Student: The target is a DUF1659 domain-containing protein from the Terrabacteria group.

Target sequence: MGKMQLLFSNEVTLDDNRSMRLEYKITENLKADSGEPYYGIQIAKYLGNNVEIDEIKGISYSKDKVEAIIKILYENVVTPISMVEIIDDLITLEAV

Starting nanobody, numbered sequentially: EVQLVESGGGLVQAGGSLRLSCVASGITKSRKFMAWYRQPPGNERDWVATILGDLTSYADSVKGRFTVSRDNAKNTLYLQMNSLEPEDTATYYCWDFFSEIWGQGTLVTVSS

Predicted starting complex, target first:
């Protein structure tokens, strides 16, 4: 079972006056065979009664690196579906 | 082995502009997660800007004046510095988040 911590929250008013709230969380999961923690990202989007959540597990063993990624996603108001597309293109699990 | 080489530093008058370059070598894959840092004389190394793919982030002290960008074909990271101030005087370093290496640095001196 993974752990999760909220790092940033945004609230954005859309053109139609609806309020969109975004939550940016770091997740921690343990490797089954080694017990080593590895870190991922969850973004939740709340708009009206709708909730959209996407998560990418196991981005890096470096918590600091994942926190740096989350900060830039937050500053650019990245949504759950956009996060998946961005991260799939850019990040592999820690390079050797 | 990844190596980073910064260039483009020099002496410039306050209000002027410079463009720094950081060429990454030893990697066939494009480096999309990189940063600029700077070390003013006698001080610690400070974060300046980060690029993650097409996304960018800036320190408050440089927002609106500096722009980070990449040329993926040349595997080169750029820092366009406008409206330079004497407080921008520092050795500028690039950083690659994947390999966790620093370049050798390039000196920028801004005179009043």
């Amino acid at each position: 079972m993974g752990k999760m911590q909220l790092l940033f929250s945004n609230e954005v008013t859309l053109d139609d006056n609806r309020s969109m709230r975004l939550e940016y969380k770091i997740t921690e999961n343990l490797k089954a065979d080694s017990g080593e923690p590895y870190y991922g990202i969850q973004i939740a989007k709340y708009l009206g009664n709708n909730v959209e959540i996407d998560e990418i597990k196991g981005i890096s063993y470096s918590k600091d690196k994942v926190e740096a990624i989350i900060k830039i996603l937050y500053e650019n108001v990245v949504t759950p579906i956009s996060m998946v597309e961005i991260i799939d293109d850019l990040i592999t699990l820690e390079a050797v | 082995e990844v190596q980073l080489v910064e260039s483009g530093g020099g002496l410039v008058q306050a209000g002027g502009s410079l463009r720094l370059s950081c060429v990454a070598s030893g990697i066939t894959k494009s480096r999309k997660f990189m940063a600029w840092y700077r070390q003013p004389p006698g001080n610690e190394r400070d974060w300046v800007a980060t690029i993650l793919g097409d996304l960018t982030s800036y320190a408050d002290s440089v927002k609106g004046r500096f722009t980070v960008s990449r040329d993926n074909a040349k595997n080169t990271l750029y820092l366009q510095m406008n409206s330079l101030e004497p407080e921008d005087t520092a050795t500028y370093y690039c950083w690659d988040f994947f390999s966790e290496i620093w370049g050798q640095g390039t000196l920028v001196t801004v005179s009043s």

Tutor: The structures and every shift in binding discussed here are computed predictions, with no measurement to confirm them.

Student: What does F98W do? The binder's Phe98, in CDR3, only grazes target Lys65 and Leu90.

Tutor: It is predicted to be neutral, so the starting design remains the template. Trp98 rests against target Lys65, Ile91 and Glu94, but these added contacts bring no evident gain.

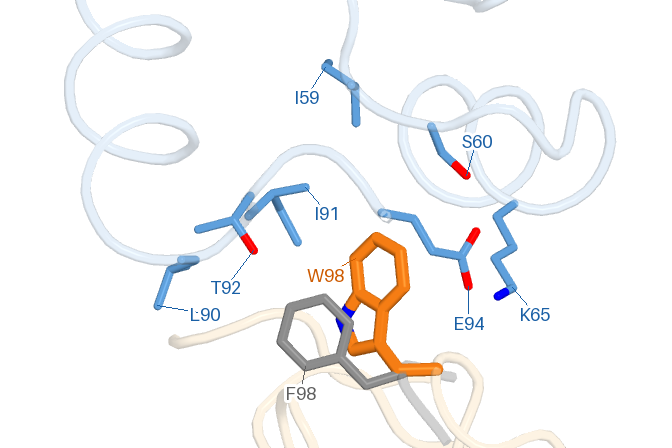
F98W beside target Lys65, Leu90, Ile91 and Glu94, with the old side chain gray, the new one orange and target residues blue. In every panel, a dashed line is a polar contact in that particular model; the text follows the consensus of the predictions, so the two can differ.

Student: What about L52I? In CDR2, Leu52 packs against target Ile72 and Leu90.

Tutor: The calculation strongly disfavors it and finds no reliable bound arrangement. Isoleucine is just as greasy but branches closer to the backbone, so shape probably matters here.

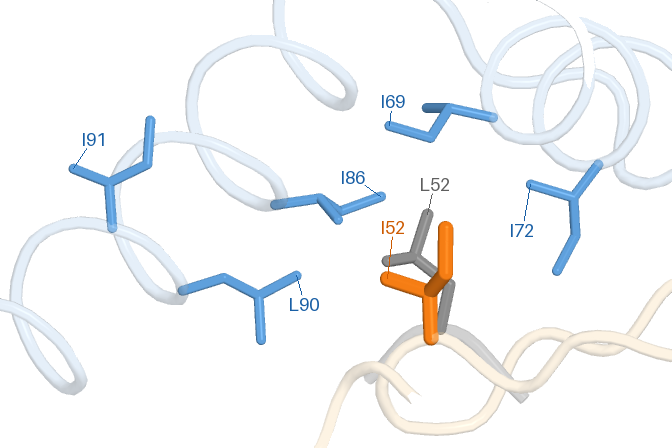
L52I with target Ile69, Ile72, Ile86 and Leu90.

Student: And F98L, replacing the ring that skims target Lys65 and Leu90?

Tutor: It performs about the same in silico and is not kept. Leu98 makes no lasting contact with the target, suggesting that this template depends little on the position.

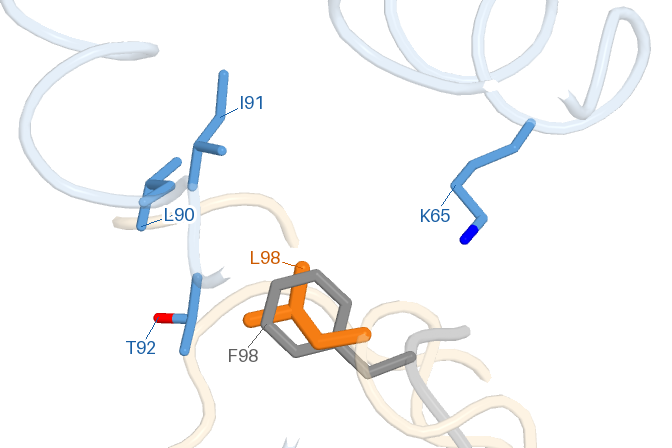
F98L near target Lys65, Leu90 and Ile91.

Student: Suppose F33D, G53D and F98N come together. Phe33 in CDR1 lies against target Lys65 and Ile69, Gly53 in CDR2 has no stable contact, and Phe98 touches only lightly.

Tutor: Together they are predicted to diminish binding sharply, and the complex cannot be placed with confidence. Putting charges beside a hydrophobic surface is probably costly, though no single change can be blamed.

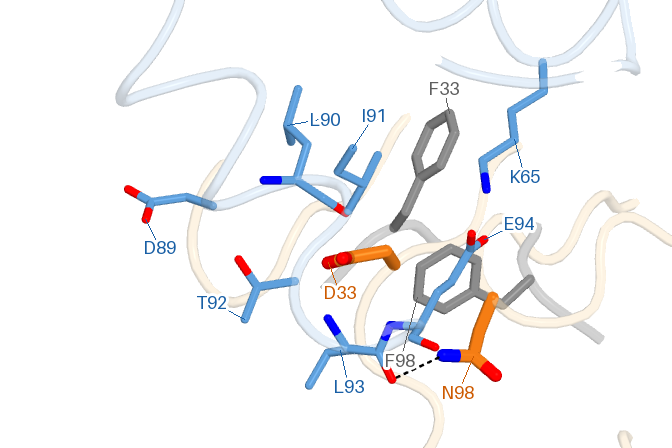
F33D and F98N with target Lys65, Asp89, Leu90 and Glu94.

Student: How do K29Y, K32L and T56I fare? In CDR1, Lys29 brushes target Thr92 and Lys32 leans on target Leu90. In CDR2, Thr56 has a backbone hydrogen bond with target Asn76.

Tutor: This mutant underperforms in silico. Tyr29 finds target Leu93 and the binder's Phe97 settles against target Lys65, but Leu32 loses touch and Ile56 merely skims target Ile72 and Asn76. The lost packing and hydrogen bond may outweigh the gains.

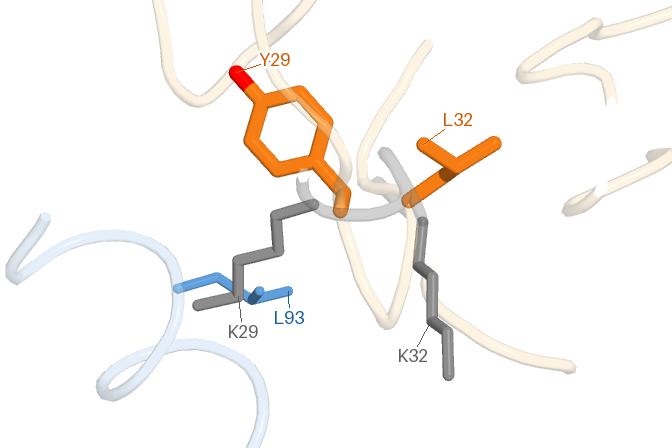
K29Y and K32L near target Leu93, with the old binder overlaid on the new pose.

Student: What of R31L, L52M and G53L? Neither Arg31 in CDR1 nor Gly53 holds a contact, while Leu52 sits on target Ile72 and Leu90.

Tutor: The combination is predicted to boost binding and becomes the template. Met52 keeps both contacts and adds target Ile69 and Leu73. Leu53 covers target Ile86 and Leu90, and the binder's Phe98 now presses on that leucine too. Leu31 still has no steady partner. Fuller burial of the hydrophobic face of the target's helices is the likely reason, although the three changes are not separated here.

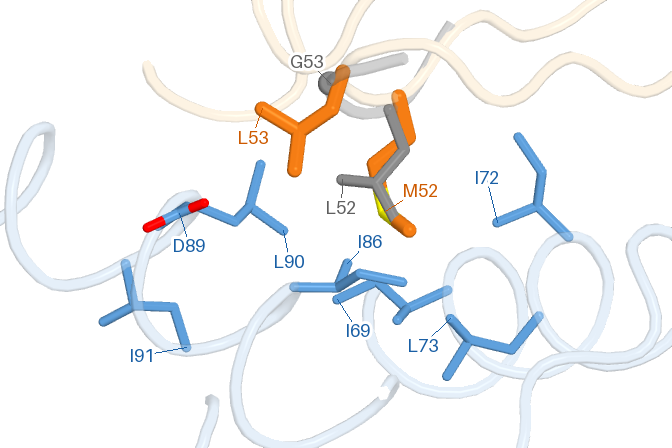
L52M and G53L among target Ile69, Ile72, Leu73, Ile86 and Leu90.

Student: What happens with L53S, given that Leu53 covers target Ile86 and Leu90?

Tutor: It is predicted to be deleterious. Ser53 gives up both contacts and only brushes target Asp89. A small polar side chain presumably leaves the patch uncovered, which suggests that Leu53 contributes in its own right.

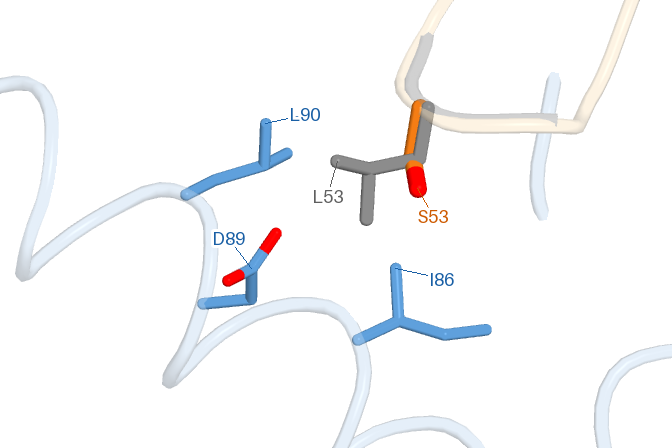
L53S beside target Ile86, Asp89 and Leu90.

Student: And K29H? In this template, Lys29 hydrogen-bonds to the backbone of target Glu94.

Tutor: The calculation has no real preference, so Lys29 stays. His29 trades the bond for packing against target Leu93, apparently an even exchange.

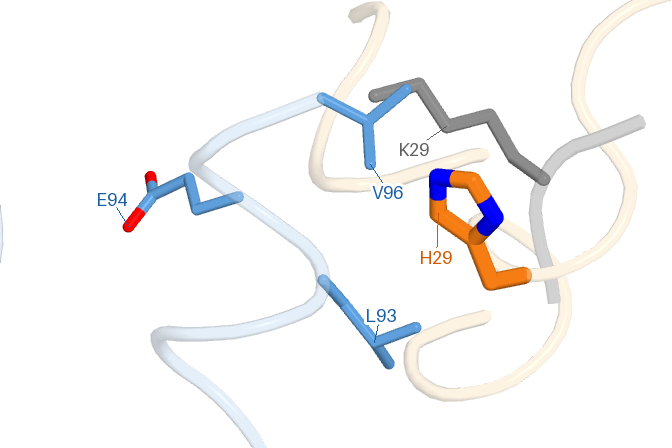
K29H with target Leu93, Glu94 and Val96.

Student: How about F97L? Phe97 in CDR3 rests on target Ala68 and has a backbone hydrogen bond with target Lys65.

Tutor: The calculation disfavors it. Leu97 hardly reaches either residue, and the binder's framework Trp47 loses its contact with target Lys71. The binder's Phe33 picks up target Ala68, while its Phe98 and Glu100 gain contacts with target Lys65, evidently without compensating. The broad ring may seat this side of the interface better.

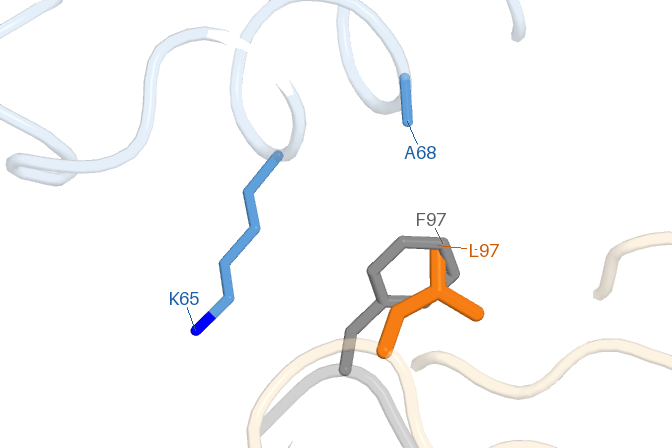
F97L next to target Lys65 and Ala68.

Student: What does L53Y do where leucine meets target Ile86 and Leu90?

Tutor: It underperforms badly in silico. Tyr53 keeps both contacts and adds target Asp89, so the contacts alone don't explain the drop. Perhaps the rigid ring and its hydroxyl fit poorly in a space that suits leucine.

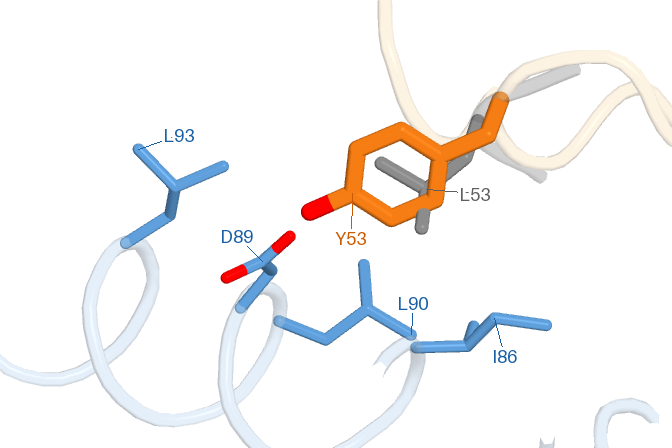
L53Y with target Ile86, Asp89, Leu90 and Leu93.

Student: Consider K32H, M52F and L53F. Lys32 hydrogen-bonds to the backbone of target Asp89 and lies on target Leu90. Met52 touches target Ile69, Ile72, Leu73 and Leu90, and Leu53 touches target Ile86 and Leu90.

Tutor: The set is predicted to diminish binding. His32 swaps its contacts for target Leu93. Phe52 gains target Ile86 but loses Leu73, while Phe53 leaves target Ile86 to lie over Asp89, Leu90 and Leu93. Two adjacent rings may fit less snugly than flexible chains, though the histidine could also contribute.

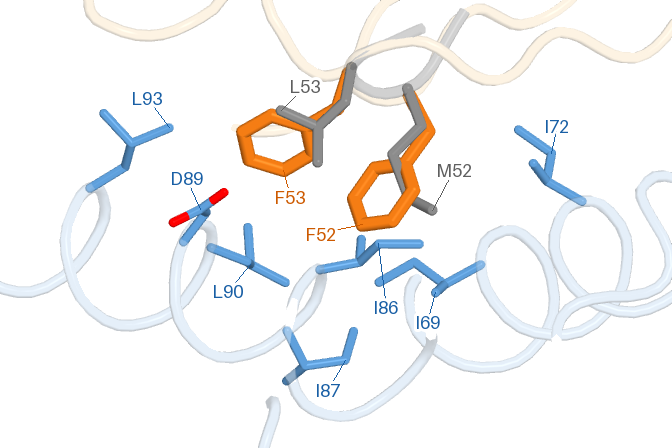
M52F and L53F among target Ile69, Ile72, Ile86, Asp89, Leu90 and Leu93.

Student: What about K32R, T56I and E100R? Lys32 engages target Asp89 and Leu90, Thr56 has its backbone bond with target Asn76, and Glu100 in CDR3 forms a salt bridge with target Lys65.

Tutor: They are predicted to be severely deleterious, and no trustworthy pose emerges. Arginine at position 100 could repel target Lys65, but the other two changes may share responsibility.

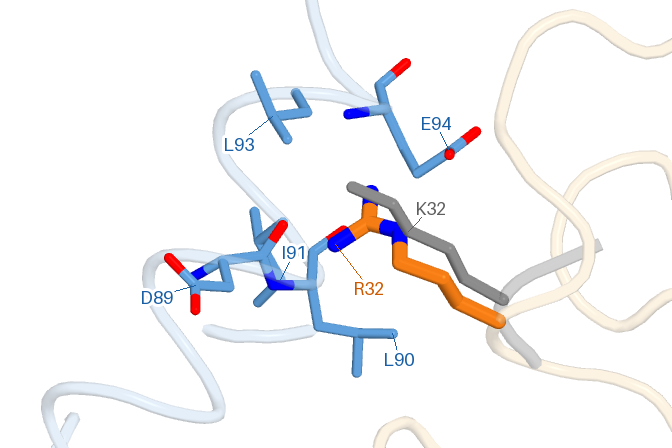
K32R near target Asp89, Leu90 and Leu93, with the mutant overlaid on the template's pose.

Student: And S30R, L53V and F97L? Ser30 in CDR1 grazes target Glu94, Leu53 covers target Ile86 and Leu90, and Phe97 contacts target Lys65 and Ala68.

Tutor: This mutant underperforms by a wide margin in silico. Arg30 only skims target Asp89, and Val53 keeps target Leu90 but misses Ile86. Leu97 scarcely meets target Lys65, which the binder's Glu100 now leans on, and its Trp47 again leaves target Lys71. F97L is disfavored alone, and the shorter valine plausibly adds to the cost.

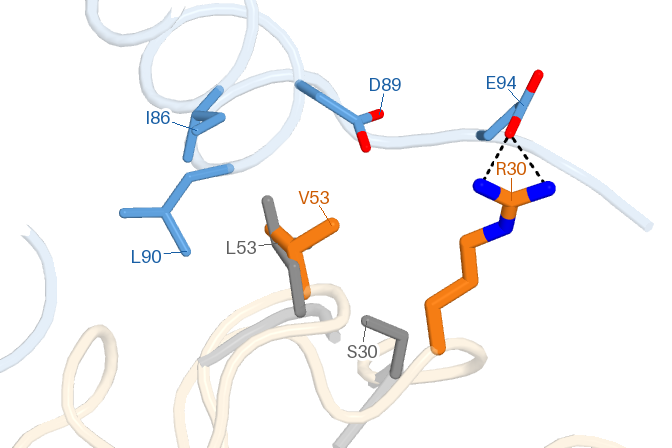
L53V and S30R with target Ile86, Asp89, Leu90 and Glu94.

Student: How do T50P, S57Y and F97G behave? In CDR2, Thr50 brushes target Ile72, while Ser57 packs against it and hydrogen-bonds to target Glu75. Phe97 contacts target Lys65 and Ala68.

Tutor: They are disfavored by the calculation. Pro50 sits on target Ile72, and Tyr57 lies against target Lys71 and Glu75 without the hydrogen bond. Gly97 keeps its backbone bond but leaves target Ala68 to the binder's Trp47. The binder's Glu100 exchanges its salt bridge for a hydrogen bond to target Ser62. Losing the ring and those polar links may outweigh the new contacts.

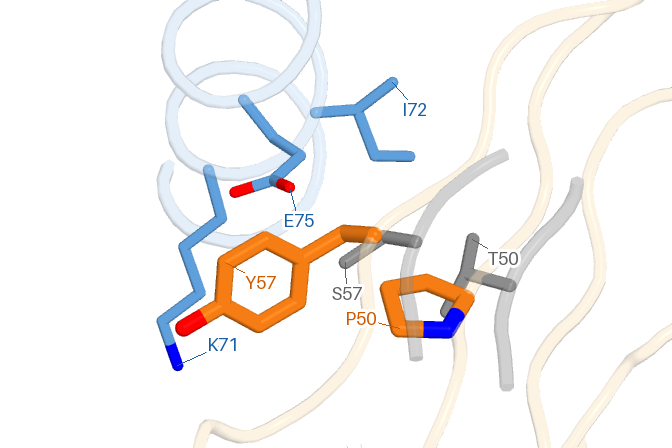
S57Y and T50P beside target Lys71, Ile72 and Glu75.

Student: What of K29R, K32R and M52Y? The two lysines bond to the backbone of target Glu94 and Asp89, respectively, and Lys32 also touches target Leu90. Met52 spans target Ile69, Ile72, Leu73 and Leu90.

Tutor: A large loss of binding is predicted. Arg29 bonds to the backbone of target Val96, and Arg32 moves to target Leu93. Tyr52 also reaches that leucine but abandons target Ile69 and Leu73. Although the binder's Phe33 gains contacts, its Leu53 comes off target Ile86 and Leu90, and its Ser57 switches from target Glu75 to the Lys71 backbone. The bulky tyrosine may dislodge CDR2, but its effect is not isolated.

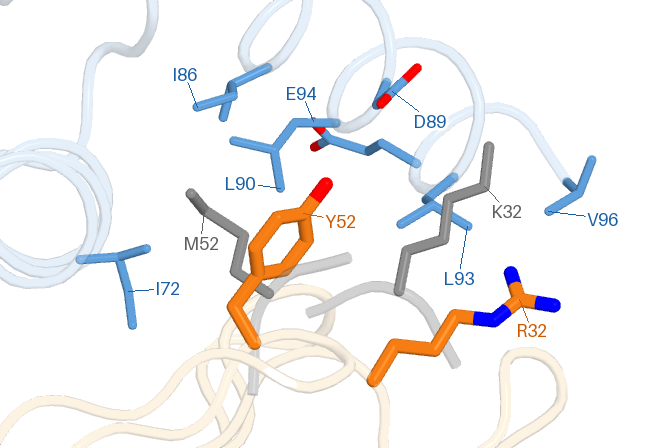
M52Y and K32R with target Ile72, Ile86, Asp89, Leu90 and Leu93.

Student: What does K32Y do, replacing the lysine that bonds to target Asp89's backbone and rests on target Leu90?

Tutor: It outperforms the template in silico and is carried forward. Tyr32 packs against target Leu93, as the binder's Phe98 now does too. The lysine's contacts disappear, along with the backbone bond and salt bridge that the binder's Phe97 and Glu100 made with target Lys65. Enclosing that leucine with two rings plausibly repays those losses. Merely reaching it seems insufficient, since His32 and Arg32 do so in disfavored combinations.

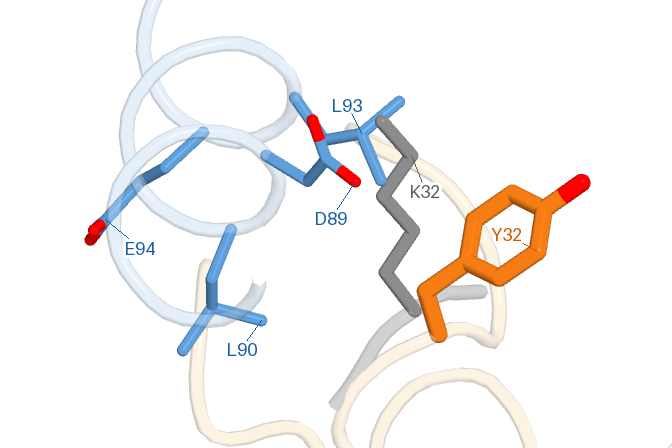
K32Y with target Asp89, Leu90, Leu93 and Glu94.

Student: Which design comes out best overall?

Tutor: That last mutant, carrying R31L, K32Y, L52M and G53L. It far outperforms the start in silico, and its interface is predicted with confidence.

Final sequence: EVQLVESGGGLVQAGGSLRLSCVASGITKSLYFMAWYRQPPGNERDWVATIMLDLTSYADSVKGRFTVSRDNAKNTLYLQMNSLEPEDTATYYCWDFFSEIWGQGTLVTVSS

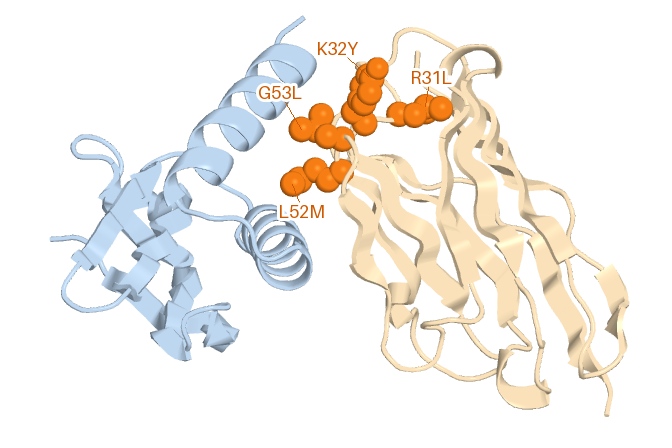
The final complex, with the target pale blue, the binder pale orange and side chains that differ from the start as orange spheres.

Student: So what does this target want from a binder?

Tutor: The predictions favor close hydrophobic coverage of its helices, especially target Ile69, Ile72, Ile86, Leu90 and Leu93. On the binder, that means a flexible methionine at 52, leucine at 53 and tyrosine at 32. Phe33 lies over target Lys65, Ile69 and Leu90, and Phe97 over target Lys65 and Ala68. Around them, the binder's Leu55 adds packing, while its Thr56 and Ser57 keep hydrogen bonds with target Asn76 and Glu75. Binder positions 29 and 98 look more tolerant, though 98 is varied alone only in the starting design.

The calculations argue against isoleucine at binder position 52, serine or tyrosine at 53, and leucine at 97. Less certainly, because the evidence comes from combined changes, they discourage rings at 52, aspartate at 33 or 53, and arginine at 32 or 100. In these predictions, a side chain's fit counts for more than how many residues it touches.